# Mutating a minibinder against a DUF192 protein

The target is a DUF192 domain-containing protein from Bacillales; the sequence used may be just one domain of it.

Target sequence: MAVINLASNQVIAENVKIADSFWPRLKGLMGIKSISEDFALHLIPCTSIHTFFMKFPIDVLYLDQKNNIVGMEENLQPGKIGKKFSHAHSVIELHAGKVAQTGMTVGQTLTIVDMEGKLSKRVVQ

Its site combines strand residues, including Ile4, Asn9, Val11 and Val113, with loop residues, including Leu6, Glu14, Asp38 and Met115.

Starting minibinder, 77 residues: EIEITVYVIVRRPDGEVVVRARRAVITKENVDNLEFPKDEEGERVTRHYIVRSKDGRPPLEGTTKEAVLEKLRRLLQ

Co-folded model of the target and the binder:
Amino acid sequence: MAVINLASNQVIAENVKIADSFWPRLKGLMGIKSISEDFALHLIPCTSIHTFFMKFPIDVLYLDQKNNIVGMEENLQPGKIGKKFSHAHSVIELHAGKVAQTGMTVGQTLTIVDMEGKLSKRVVQ
Amino acid sequence: EIEITVYVIVRRPDGEVVVRARRAVITKENVDNLEFPKDEEGERVTRHYIVRSKDGRPPLEGTTKEAVLEKLRRLLQ
């Protein structure tokens, strides 16, 4: 899976995890030492997040039901409660600095795309 | 040998956008046989191709398969 910015024709991340059930959404990235620059965690449904028990800062994107960016938080430090944004339906958590590197802004549309053909990487996980 | 992902962003005249992706492993010997992601047939759509390698190289882009293939051939030299 990959996260694509349709406004800029950019691949944002290719190492995407989906958190779409209670426990994965609750756990998030707690206790993990680091994430790669190519990592994304998509929490759905999700309207707000926290960074308690995290060991590193993250960039956070808040998406509406059509995957429009409605809010962002850059370099959100451990031990914080994220801001609330109207119309948020899901959240993408990224490596800190990814928003600045890619120039993402509120109002841009993202999509998550799966791979055609063989899905051998899902067997490894 | 290089592991890549090929993306096609297809924009329809009605404003709808479809994205397809396909993984491949390419060499000098097989690059001309690269299979691109399936997309809609038609002359009215616009296409944007992105090739991203897993080794962290900058992505390659083009609006035609041939433009992307030429960039890949240069990369594999």

All structures and effects on binding here come from computation, not experiment. Each round mutates the parent sequence, the best binder so far, and is compared with it.

## Round 1: Tyr7Ile + Arg11Met + Arg23Val + Pro37Arg

Tyr7 lies against target Ala2, Ile4, Val11, Glu14 and Val113 and hydrogen-bonds to Glu14. Arg11 hydrogen-bonds to target Asn9 and the Leu6 backbone, Arg23 touches target Met115, and Pro37 has no regular partner. What does replacing them do?

Prediction: Binding is predicted to be greatly impaired, and no reliable pose emerges. Removing the aromatic ring and both residues' hydrogen-bonding groups at positions 7 and 11 is a likely cause.

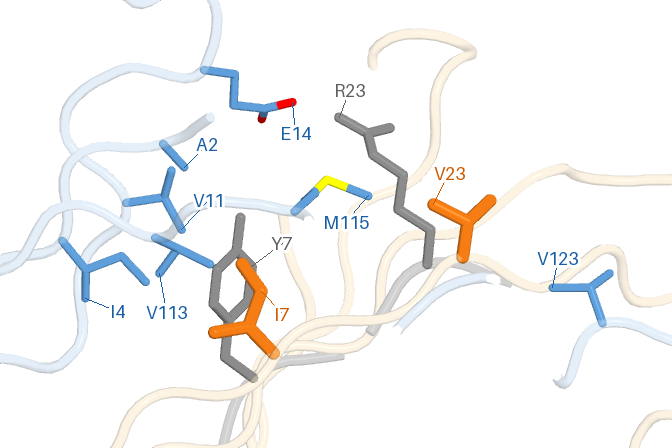
Tyr7Ile and Arg23Val near target Ile4, Glu14 and Met115, with old side chains gray, new ones orange and target residues blue. These views use one predicted model apiece and draw its polar contacts as dashes; the text counts only contacts that most of the models share.

## Round 2: Val17Phe + Ala21Tyr

Val17 touches target Leu6, and Ala21 target Val113. How do aromatic rings fare here?

Prediction: The variant is expected to be a weaker binder. Phe17 adds target Thr111, and Tyr21 hydrogen-bonds to the target backbone from Asp114 to Glu116. However, the binder shifts, pulling its Thr5 off target Met115 and its Tyr7 off target Val113. The extra bulk probably disturbs the fit.

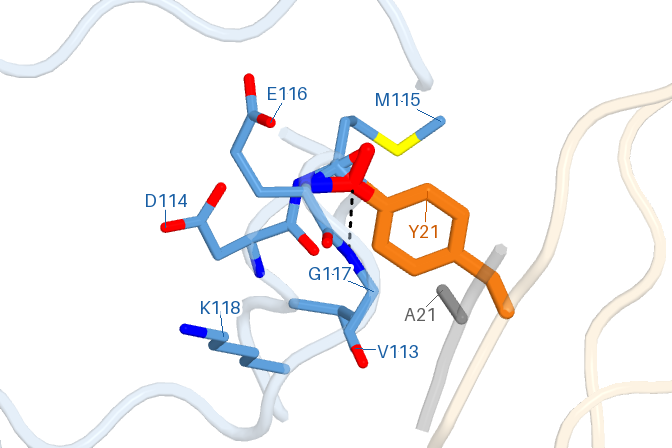
Ala21Tyr beside target Val113 through Lys118.

## Round 3: Ile9Phe + Ala21Lys

Ile9 rests on target Asn9, and Ala21 on target Val113. What follows when both grow?

Prediction: Predicted affinity is far lower, with no dependable pose. Either larger side chain could crowd the interface.

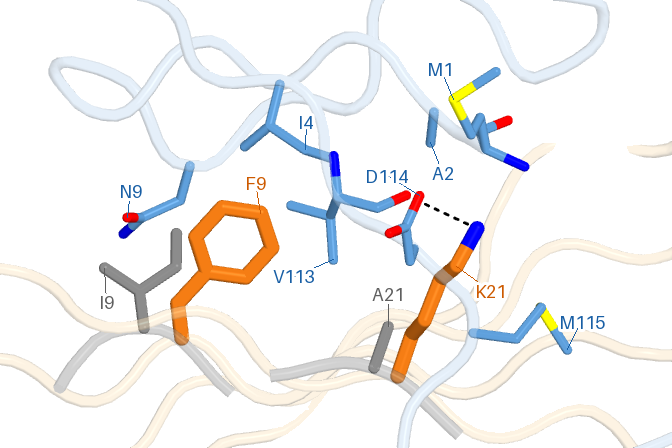
Ala21Lys and Ile9Phe with target Asn9, Val113 and Met115.

## Round 4: Val17Pro + His48Phe

Val17 meets target Leu6 from a loop, and His48 meets target Asn9 from a strand. What do proline and phenylalanine bring?

Prediction: The pair is predicted to improve binding and joins the parent sequence. Both contacts persist, and binder Arg22 gains a salt bridge to target Glu116. Proline may stiffen the loop and phenylalanine may cover Asn9 better, but their contributions cannot be separated.

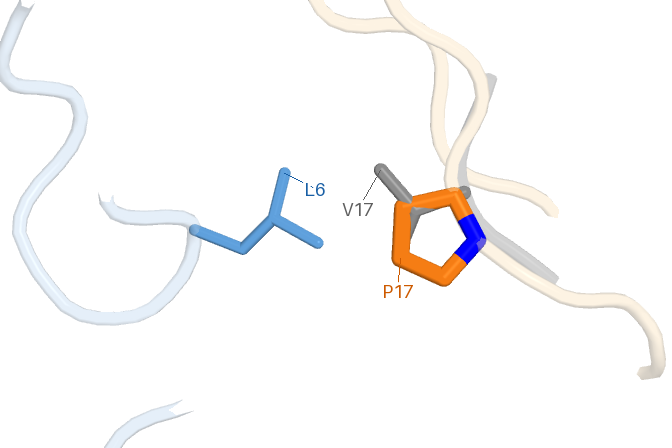
Val17Pro beside target Leu6.

## Round 5: Arg11Gln + Ala21Tyr + Lys38Leu + Phe48Tyr

Arg11 hydrogen-bonds to target Leu6 and Asn9, and Phe48 covers Asn9. Ala21 touches target Val113 and, like Lys38, makes a backbone hydrogen bond with target Glu116. What happens when all four change?

Prediction: Affinity is expected to fall sharply. Gln11 only grazes its partners and Leu38 disengages, while Tyr48 stays on Asn9. Tyr21 bonds to the target backbone, but the binder shifts and loses packing through Thr5, Tyr7 and Val19. A shorter reach at 11 and crowding at 21 are plausible causes.

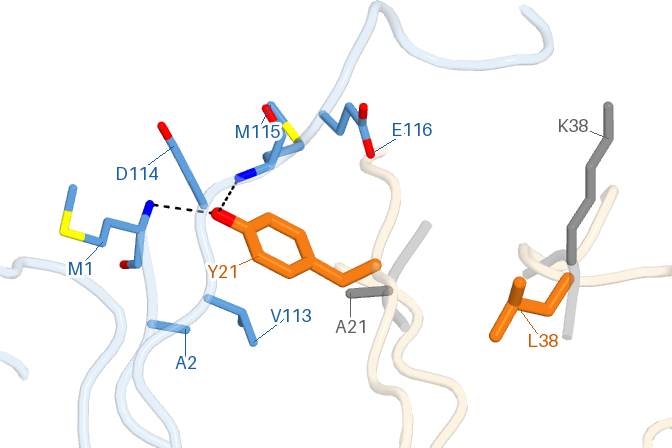
Ala21Tyr and Lys38Leu near target Val113 through Glu116.

## Round 6: Arg20Leu + Arg52Glu

Arg20 brushes target Val113 and Glu116. Arg52 lies on target Val11 and forms salt bridges with target Glu14 and Asp38. How much do these charges matter?

Prediction: The pair is predicted to be very harmful, leaving no trustworthy pose. Glu52 would face two acidic residues, probably turning attraction into repulsion.

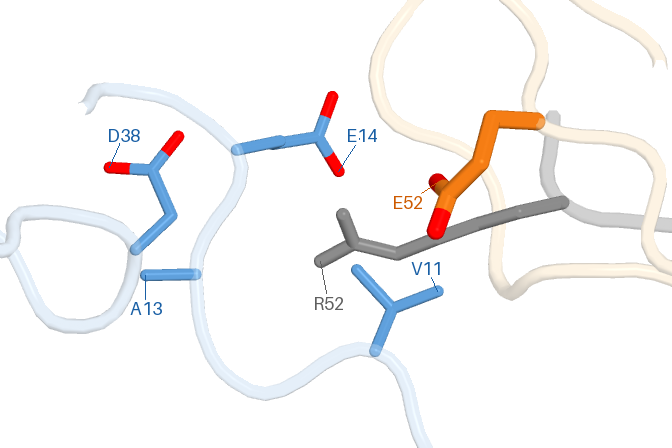
Arg52Glu with target Val11, Glu14 and Asp38.

## Round 7: Arg11Lys + Arg52Pro

Arg11 bonds to target Leu6 and Asn9, and Arg52 to target Glu14 and Asp38. Can lysine and proline stand in?

Prediction: This is expected to be a much weaker binder, and its placement is unresolved. Lysine lacks arginine's branched set of hydrogen-bond donors, while proline removes the salt bridges and may distort the strand.

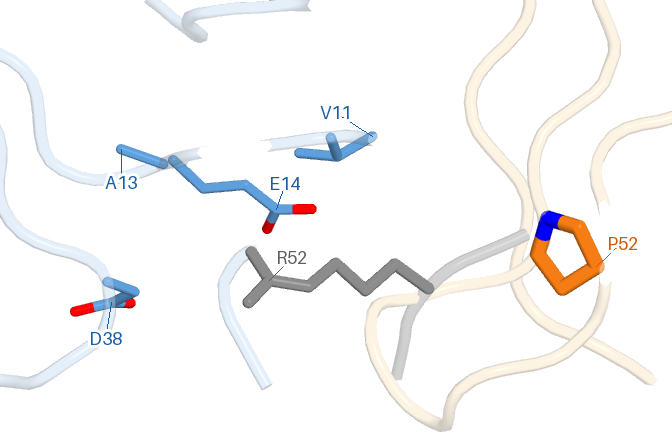
Arg52Pro with target Val11, Glu14 and Asp38.

## Round 8: Arg23Lys + Phe36Tyr + Phe48Lys + Glu61Gln

Arg23 touches target Met115, and Phe48 target Asn9. Phe36 skims target Glu116, and Glu61 skims Asn9. What is the combined effect?

Prediction: Predicted affinity is lower. Both lysines keep their partners, Tyr36 loses contact, and Gln61 bonds to the target Asn9 backbone. Binder Ile50 moves from target Val11 to Asn9, so losing the neighbouring ring at 48 may loosen hydrophobic packing.

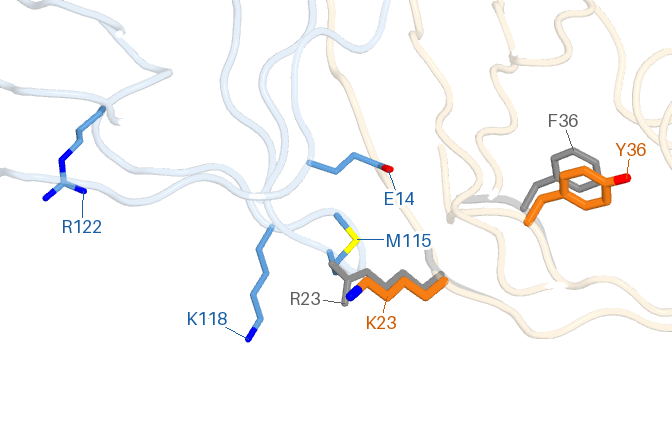
Arg23Lys and Phe36Tyr near target Met115, Lys118 and Arg122.

## Round 9: Pro17Ser + Arg20Lys + Ala21Met + Lys38Val

Pro17 touches target Leu6, and Ala21 target Val113. Arg20, Ala21 and Lys38 all meet target Glu116. How does this set compare?

Prediction: It is expected to reduce affinity. Ser17 keeps Leu6, Lys20 reaches target Gly117, and Val38 disengages. Met21 touches more of the target, yet binder Tyr7 again loses target Val113, suggesting that bulk at 21 displaces it.

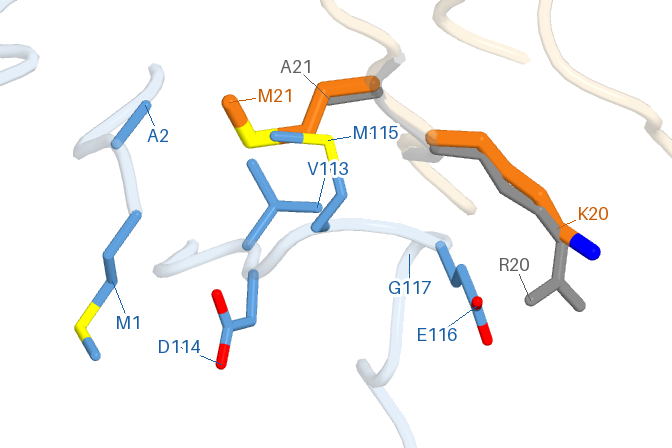
Ala21Met and Arg20Lys beside target Val113 through Gly117.

## Round 10: Ile26Ala + Lys38Glu

Ile26 has no regular partner, while Lys38 touches target Glu116 and bonds to it through the backbone. What do trimming and charge reversal do?

Prediction: They are predicted to be harmless but no help, so the parent sequence stays. Ala26 remains unengaged, Glu38 only brushes Glu116, and binder Arg20 settles against it. The Lys38 contact appears dispensable.

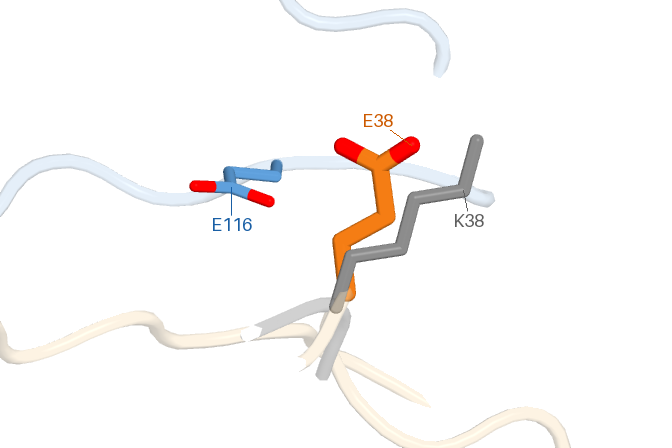
Lys38Glu near target Glu116.

## Round 11: Glu1Gly + Ile2Leu + Thr27Ser + Val45Phe

None of these residues consistently touches the target. Does changing them matter?

Prediction: The set is expected to enhance affinity and is carried into the parent sequence. The new residues also stay clear of the target. Binder Ala21 trades target Val113 for Met115, and binder Ile50 adds target Asn9. The contacts offer no clear explanation; an effect through the binder's fold is possible.

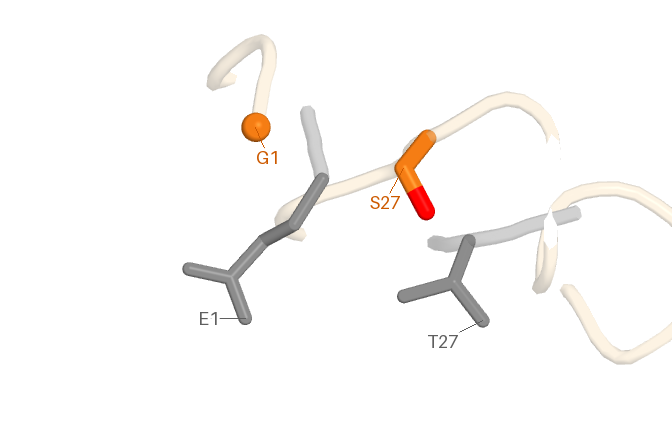
Thr27Ser and Glu1Gly, with no target residue close enough to draw.

## Round 12: Leu2Val + Arg20Lys + Phe48Asn + Tyr49Phe

Phe48 covers target Asn9, Arg20 grazes target Val113, and Leu2 and Tyr49 lack regular partners. Where does this combination lead?

Prediction: Predicted affinity is much lower. Asn48 still meets Asn9 and Lys20 remains marginal, so the contacts explain little. Losing the hydrophobic ring at 48 may contribute.

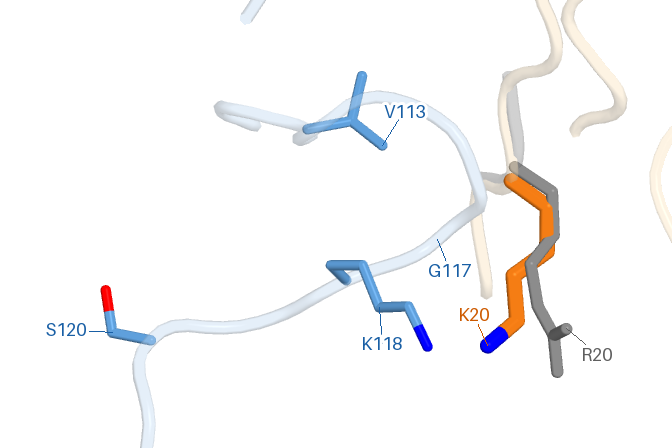
Arg20Lys near target Val113, Gly117 and Lys118.

## Round 13: Tyr7Gln + Arg11Lys + Ala21Tyr + Arg23Leu

Tyr7 spans the target patch around Ile4 and Glu14, Arg11 bonds to target Leu6 and Asn9, and Ala21 and Arg23 touch target Met115. How do their replacements perform?

Prediction: They are predicted to impair binding severely, and no convincing pose forms. Lost anchoring at 7 and 11 and added bulk at 21 could all contribute.

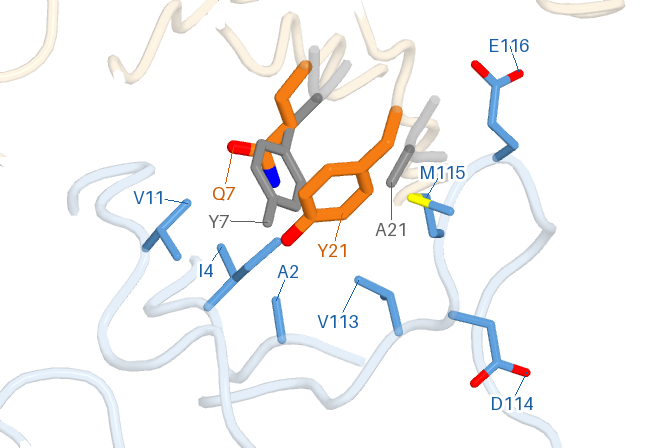
Ala21Tyr and Tyr7Gln with target Ile4, Val11, Val113 and Met115.

## Round 14: Lys38Glu + Gly62Ala

In this parent sequence, neither Lys38 nor Gly62 makes lasting contact with the target. What do these swaps change?

Prediction: Expected affinity is about the same, and neither mutation is kept. Ala62 stays unengaged. Glu38 gains a backbone hydrogen bond to target Glu116, perhaps offset by their like charges.

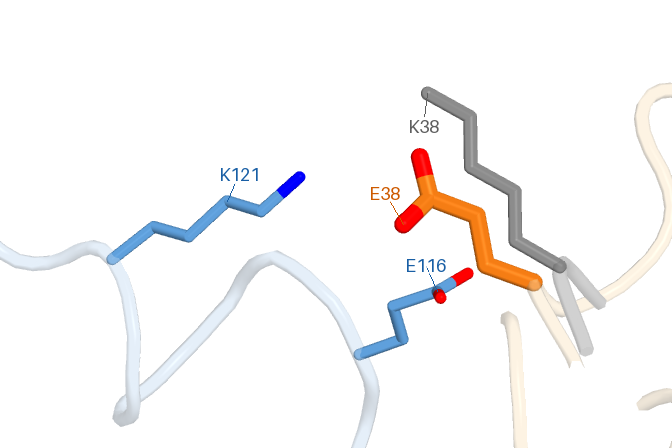
Lys38Glu near target Glu116 and Lys121.

## Round 15: Tyr7Gln + Glu61His

Tyr7 covers target Ala2, Ile4, Val11 and Val113 and bonds to target Glu14; Glu61 only skims target Asn9. What results from this pair?

Prediction: A far weaker binder is expected, without a reliable pose. Glutamine can hydrogen-bond but lacks the ring's broad nonpolar surface, making Tyr7Gln the likelier cause.

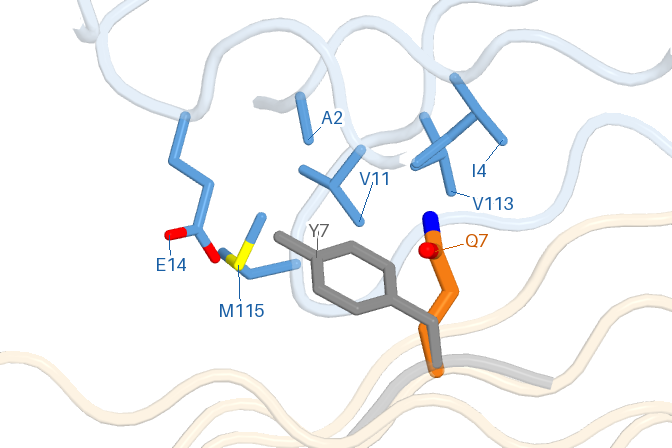
Tyr7Gln, laid onto the parent sequence's pose, with target Ile4, Val11, Glu14 and Val113.

## Round 16: Arg20Lys + Phe48Val

Arg20 brushes target Val113, and Phe48 rests on target Asn9. How do lysine and valine compare?

Prediction: The pair is predicted to be harmful. Lys20 remains marginal, Val48 hardly reaches Asn9, and binder Ile50 loses target Val11. Hydrophobic character alone seems insufficient at 48; size and shape probably matter too.

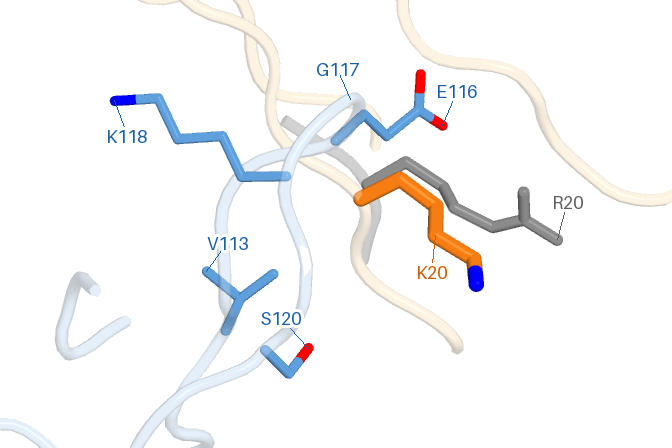
Arg20Lys near target Val113, Glu116 and Gly117.

## Round 17: Arg12Lys + Lys38Glu

Arg12 and Lys38 sit in loops without regular target partners. What effect do these substitutions have?

Prediction: Predicted affinity is essentially unchanged, and the parent sequence stands. Neither new residue engages the target, which probably explains the tolerance.

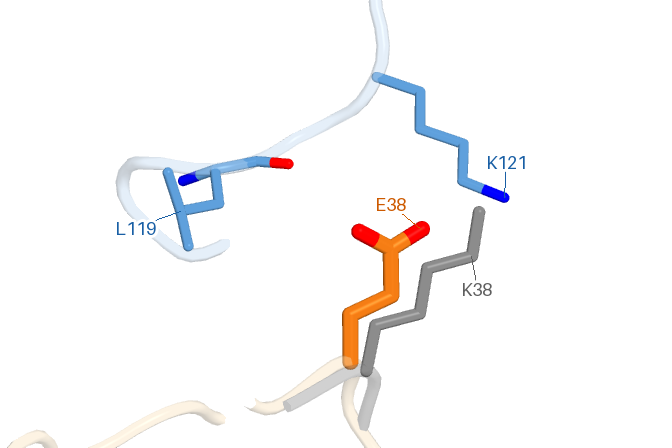
Lys38Glu with target Leu119 and Lys121.

## The resulting design

The best design, from round 11, carries Glu1Gly + Ile2Leu + Val17Pro + Thr27Ser + Val45Phe + His48Phe. Its interface is modelled with confidence, and it is expected to be a much stronger binder than the starting design.

Final sequence: GLEITVYVIVRRPDGEPVVRARRAVISKENVDNLEFPKDEEGERFTRFYIVRSKDGRPPLEGTTKEAVLEKLRRLLQ

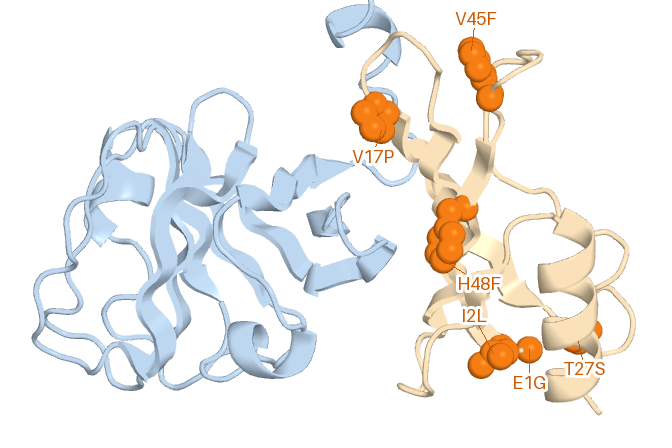
The final complex, with the target pale blue, the binder pale orange and side chains that differ from the start as orange spheres.

## What this target wants

Because mutations come in groups, preferences at single positions are inferences. The predictions favor three anchors on the binder: Tyr7, with its ring on the target's hydrophobic patch and its hydroxyl available to target Glu14; Arg11, donating hydrogen bonds to target Asn9 and the Leu6 backbone; and Arg52, pairing with target Glu14 and Asp38.

Around them, the predictions favor Phe48, Ile9 and Ile50 against target Asn9, a compact Pro17 on target Leu6, and Val19 on target Thr111 and Val113. A small Ala21 joins Thr5 and Arg23 at target Met115. Binder position 38 tolerates either charge.

The predictions argue against replacing the anchors, giving up phenylalanine at 48, or enlarging position 21, where added contacts come with lost packing elsewhere.